# Editing a nanobody against A-type ATP synthase subunit F

The target is A-type ATP synthase subunit F from Methanopyri.

Target sequence: MYKIAAIVDGRVAAGFRLAGVRAFEADRVDPEEKLKELASDPEIGVIVLDEEVMEKVKDVVEEIQREKLAEGKATPIFVSVPGPEGPKEELEIDEIVRRAIGVKIDLEKVER

Starting nanobody, numbered sequentially: EVQLVESGGGLVQAGGSLRLSCVASGITYGLLVMAWYRQPPGNERDWVATIIGEFTQYADSVKGRFTVSRDNAKNTLYLQMNSLEPEDTATYYCWDILSQIWGQGTLVTVSS

All structures and outcomes here are computed predictions, with nothing measured at the bench.

## CDR2 beside the target's strands

The first variant changes binder Phe55 to Trp and is predicted to be damaging. Phe55 rests on the target's strand residues Val46 and Ile77. The larger ring may not fit there, but the variant cannot be placed reliably. The starting design remains the template, the best so far.

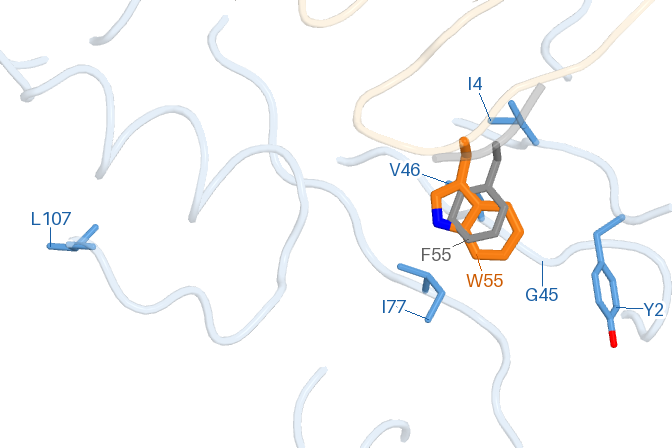
Phe55 to Trp near target Val46 and Ile77, with the old side chain gray, the new orange and target residues blue. Each close-up shows one of several predicted models, with close polar atoms joined by dashes; the description keeps to bonds found in a majority of the models.

Changing Gly53 to Ser and Phe55 to Tyr together makes the modelled interaction stronger. Ser53 meets target Val79, where glycine had no steady partner, and Tyr55 reaches it too while keeping Val46 and Ile77. Binder Gln57 also gains a hydrogen bond to the backbone of target Ile4. Either edit could be responsible, and both enter the template.

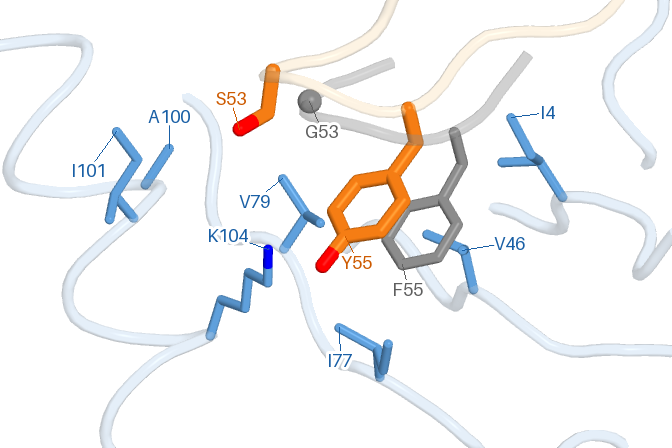
Gly53 to Ser and Phe55 to Tyr near target Val46, Ile77 and Val79.

Glu54 to Asp weakens the modelled interaction. Glutamate forms a salt bridge with target Lys104, whereas aspartate holds no lasting contact. The charge is unchanged, so the shorter side chain probably lacks the reach.

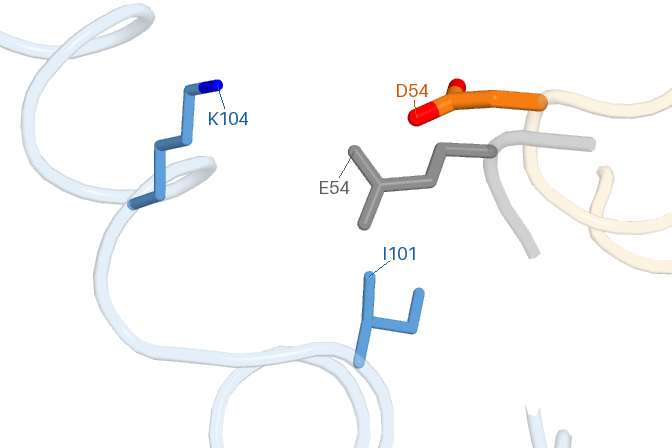
Glu54 to Asp near target Ile101 and Lys104.

## CDR3 and the charged contact in CDR2

In CDR3, Gln100 to Asp is predicted to be highly advantageous and is carried forward. Glutamine's hydrogen bond to the backbone of target Arg11 disappears, and aspartate finds no steady partner, although binder Val33 gains target Val81. Attraction to Arg11 at a distance is conceivable, but the contacts do not explain so large a gain.

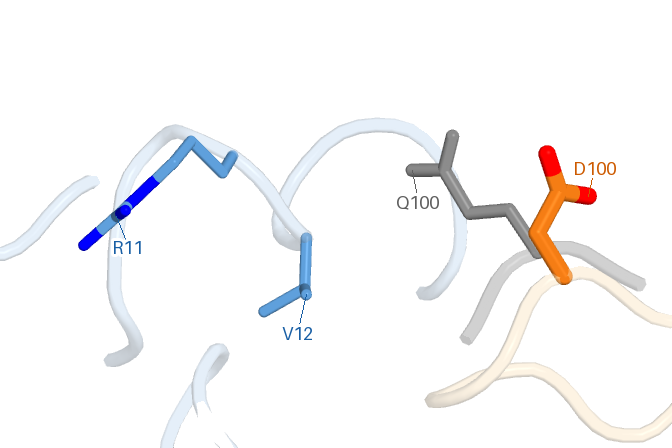
Gln100 to Asp near target Arg11 and Val12.

Pairing Glu54 to Asn with Leu98 to Val is predicted to be damaging. Valine keeps leucine's contact with target Phe16, while the neutral Asn54 gives up the Lys104 salt bridge and only grazes target Leu107. The lost bridge is the likelier cause, though the edits are not separated.

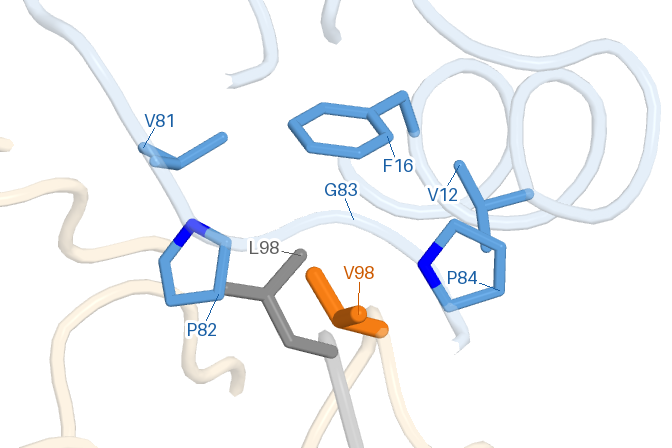
Leu98 to Val near target Phe16, Val81 and Pro82.

## CDR1, CDR2 and the target's loops

With Thr28 to Asp in CDR1, the modelled interaction gets weaker. Threonine brushes target Pro87, Ile93 and Ile96. Aspartate loses even those contacts, and neighbouring binder Tyr29 lets go of target Gly86. A carboxylate may be ill suited to this nonpolar patch.

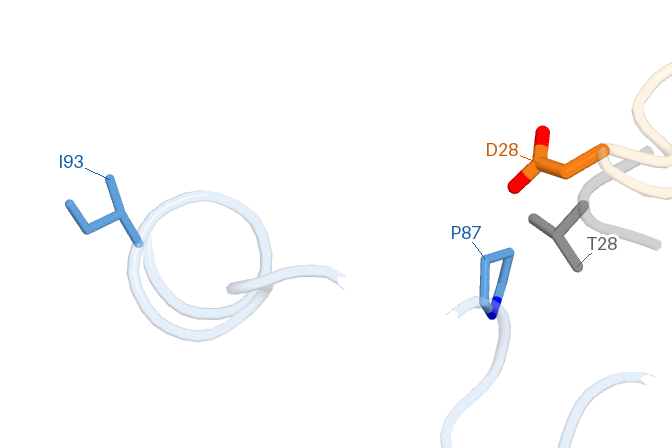
Thr28 to Asp near target Pro87 and Ile93.

Gln57 to Arg in CDR2 is predicted to be severely damaging. Glutamine lies against target Ile4 and hydrogen bonds to the backbone there and at Gly20. Arginine keeps the packing but neither bond, and its length or charge may be hard to accommodate.

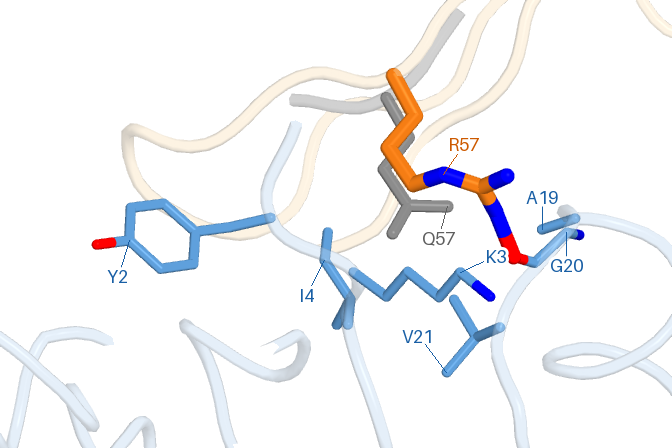
Gln57 to Arg near target Ile4 and Gly20.

The variant combining Tyr29 to Ser with Ile52 to Phe has a much weaker modelled interaction. Serine loses the ring's hold on the target loop at Pro82, Gly86 and Pro87. Phe52 keeps target Val48 but trades Phe16 for Val79, Val81 and Ala100. The whole nanobody sits differently, and neither edit can be blamed alone.

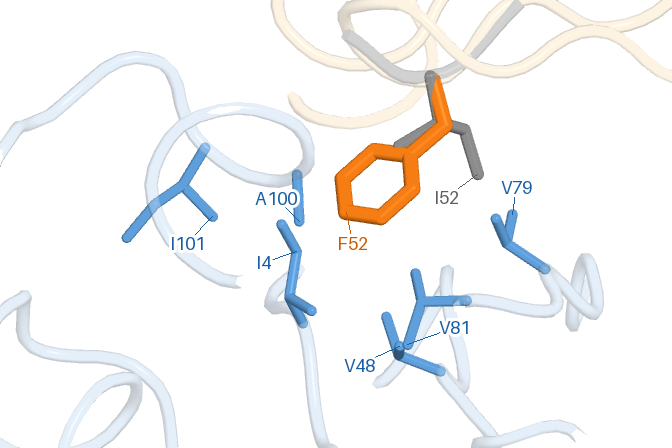
Ile52 to Phe near target Val48, Val79 and Val81, with the old binder laid onto the new pose.

Tyr29 to Phe together with Val33 to Ala is predicted to be damaging. Phe29 stays on target Pro82 and Pro87 but loses Gly86, including the hydrogen bond to its backbone. Binder Val33 covers target Phe16 and Val81, whereas the smaller alanine scarcely reaches Phe16.

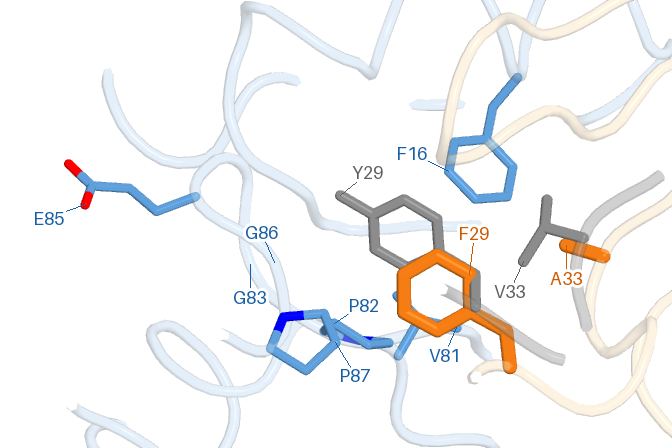
Tyr29 to Phe and Val33 to Ala near target Phe16, Val81, Pro82 and Pro87.

On its own, Tyr29 to Phe is predicted to be tolerated, and the template keeps tyrosine. The ring still lies on target Gly86 and Pro87, so the hydrogen bond appears dispensable. This points to lost packing at binder position 33 as the previous variant's problem.

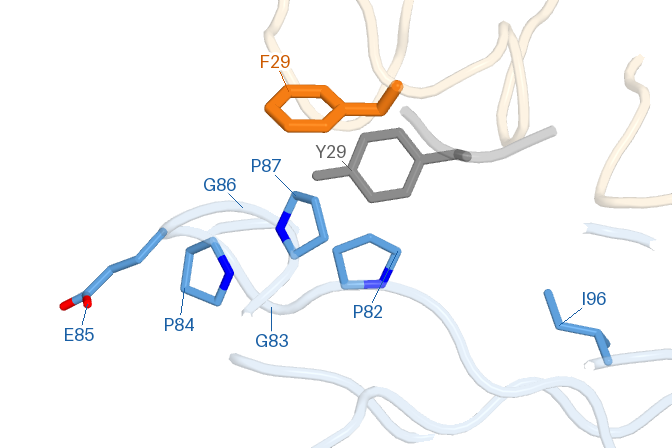
Tyr29 to Phe near target Pro82, Gly86 and Pro87.

## Around target Leu18, Ala19 and Gly20

When Gly30 to Asn accompanies Trp95 to Ile, the modelled interaction weakens. Gly30 only skims target Ile93 and Val97, while Trp95 in CDR3 covers Gly15 and Leu18 on a target helix. Neither replacement keeps a steady contact. A helical glycine leaves room for a broad ring, so losing tryptophan plausibly matters, although Asn30 may contribute.

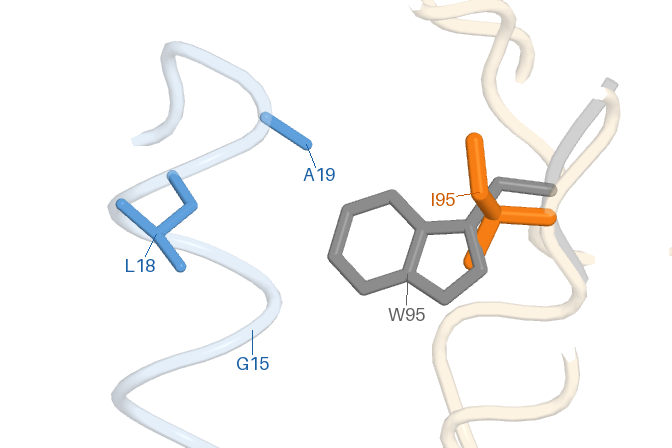
Trp95 to Ile near target Gly15, Leu18 and Ala19.

Gln57 to Trp is predicted to be very damaging. No reliable arrangement of the complex emerges to compare with glutamine's contacts at target Ile4 and Gly20. Taken with arginine, the result suggests limited room here.

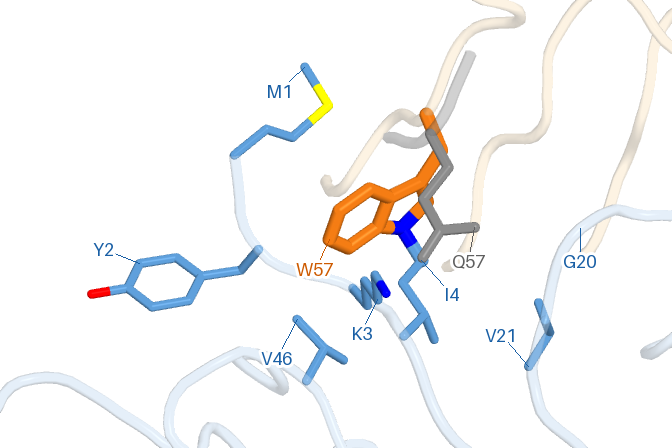
Gln57 to Trp near target Tyr2, Ile4 and Gly20.

Changing Thr50 to Asp in CDR2 leaves the modelled interaction far weaker. Threonine both touches target Ala19 and hydrogen bonds to its backbone. Burying a charge in place of that hydroxyl is probably costly, though the variant's placement is too uncertain to show it.

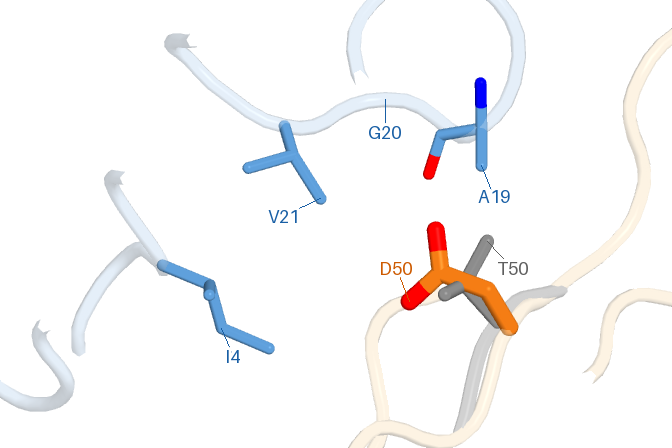
Thr50 to Asp near target Ala19 and Gly20, with the variant laid onto the earlier design's pose.

## CDR2 along target Tyr2 and Ile4

Tyr29 to Phe with Tyr55 to Phe leaves the modelled interaction about the same, and the template is unchanged. Both rings keep their packing while losing hydrogen bonds, to target Gly86 and Lys104 respectively, and Phe55 adds target Tyr2. The hydroxyls look optional, which hints, without proving, that Ser53 mattered in the earlier paired gain.

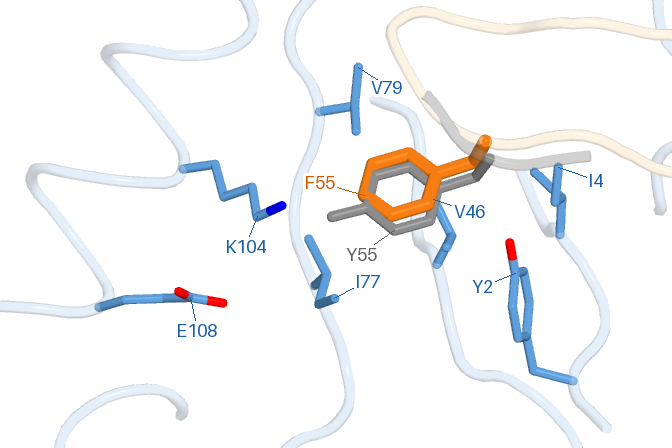
Tyr55 to Phe near target Tyr2, Val46, Ile77, Val79 and Lys104.

Gln57 to Ile is predicted to be advantageous and joins the template. Isoleucine gives up glutamine's hydrogen bonds and instead nestles against target Ile4 and Gly20. Binder Ile52 regains contact with Ile4, and the backbone of binder Thr56 bonds to target Tyr2. A compact hydrophobic residue seems to suit this site, so lost hydrogen bonds alone are unlikely to explain the arginine and tryptophan results.

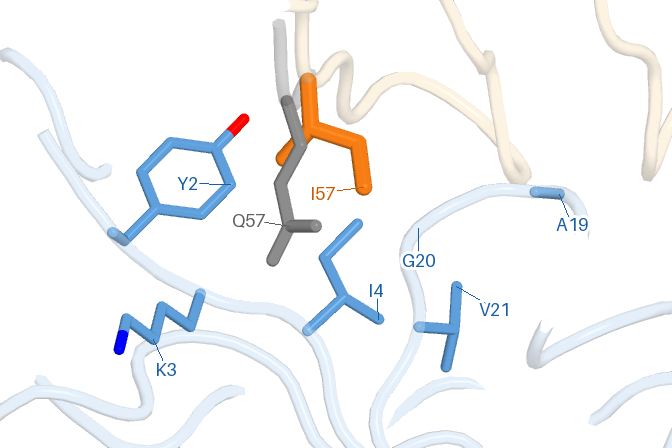
Gln57 to Ile near target Tyr2, Ile4 and Gly20.

Next door, Thr56 to Tyr makes the modelled interaction weaker. The backbone bond to target Tyr2 survives, so the local contacts offer no explanation. The losses appear in CDR1, where Tyr29 leaves target Gly86 and Pro87, and binder Leu32 leaves target Ile96.

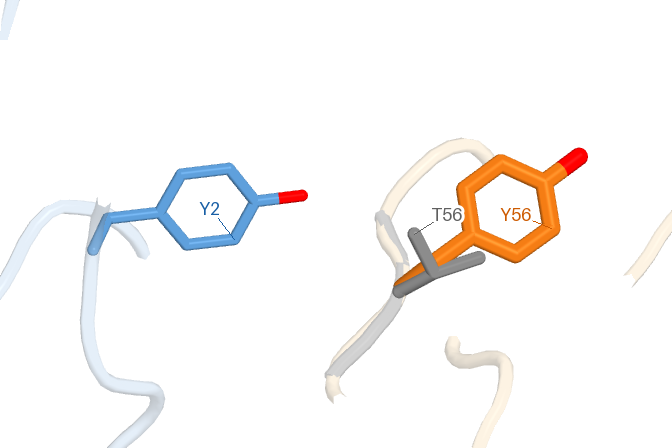
Thr56 to Tyr near target Tyr2, with the old binder laid onto the new pose.

Tyr55 to Met is predicted to be damaging. Methionine retains target Tyr2, Val46 and Ile77 but misses Val79. A flexible chain probably covers this strand surface less well than a flat six-membered ring.

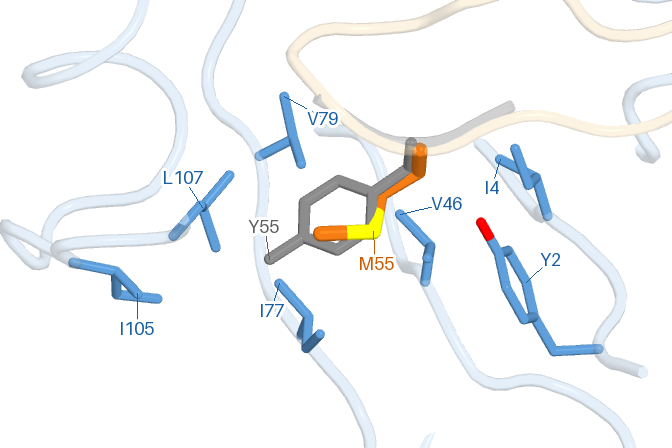
Tyr55 to Met near target Tyr2, Val46, Ile77 and Val79.

## The cluster around target Phe16

With Val33 to Leu and Ile97 to Val, the modelled interaction gets weaker. Leu33 keeps target Phe16 but loses Val81, and Val97 keeps target Gly15 but loses Phe16 and Ala19. Binder Ile52 also parts from Phe16. Enlarging one residue apparently fails to compensate for trimming the other, though their separate effects are unknown.

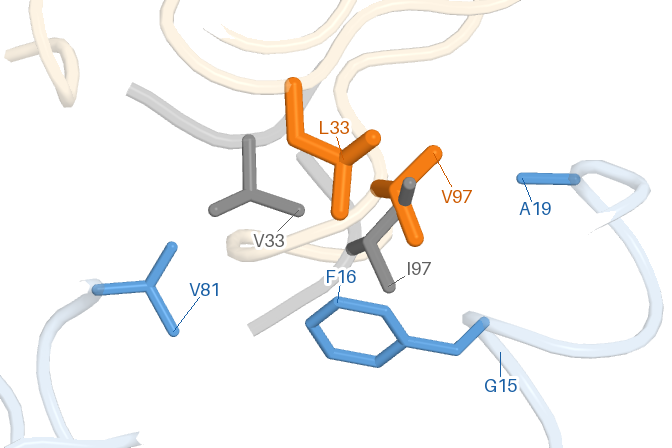
Val33 to Leu and Ile97 to Val near target Gly15, Phe16, Ala19 and Val81.

## The whole interface

The best design carries Gly53 to Ser, Phe55 to Tyr, Gln57 to Ile and Gln100 to Asp. Its modelled interaction is far stronger than the starting design's, and its interface is confidently predicted.

Final sequence: EVQLVESGGGLVQAGGSLRLSCVASGITYGLLVMAWYRQPPGNERDWVATIISEYTIYADSVKGRFTVSRDNAKNTLYLQMNSLEPEDTATYYCWDILSDIWGQGTLVTVSS

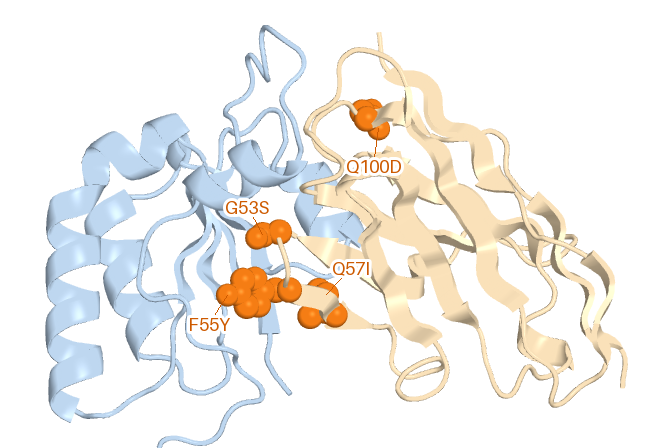
The final complex, with the target pale blue, the binder pale orange and side chains that differ from the start as orange spheres.

The predictions favor a largely hydrophobic grip on the target helix from Gly15 to Ala19. Binder Val33, Ile52, Trp95, Ile97 and Leu98 surround it, while Thr50 and the unedited framework residues Tyr37 and Trp47 hydrogen bond to its backbone.

Along the target's strands, they favor binder Ser53 with tyrosine or phenylalanine at 55, and a compact isoleucine at 57. Elsewhere they prefer an aromatic ring at binder position 29 against the target's prolines, glutamate at 54 to reach target Lys104, and aspartate at 100, for reasons that remain unclear.

They disfavor aspartate at binder positions 28 and 50, a shorter residue at 54, tryptophan or methionine at 55, bulky residues at 56 and 57, and resizing the side chains around target Phe16. Close nonpolar fit generally appears to matter more than keeping every hydrogen bond.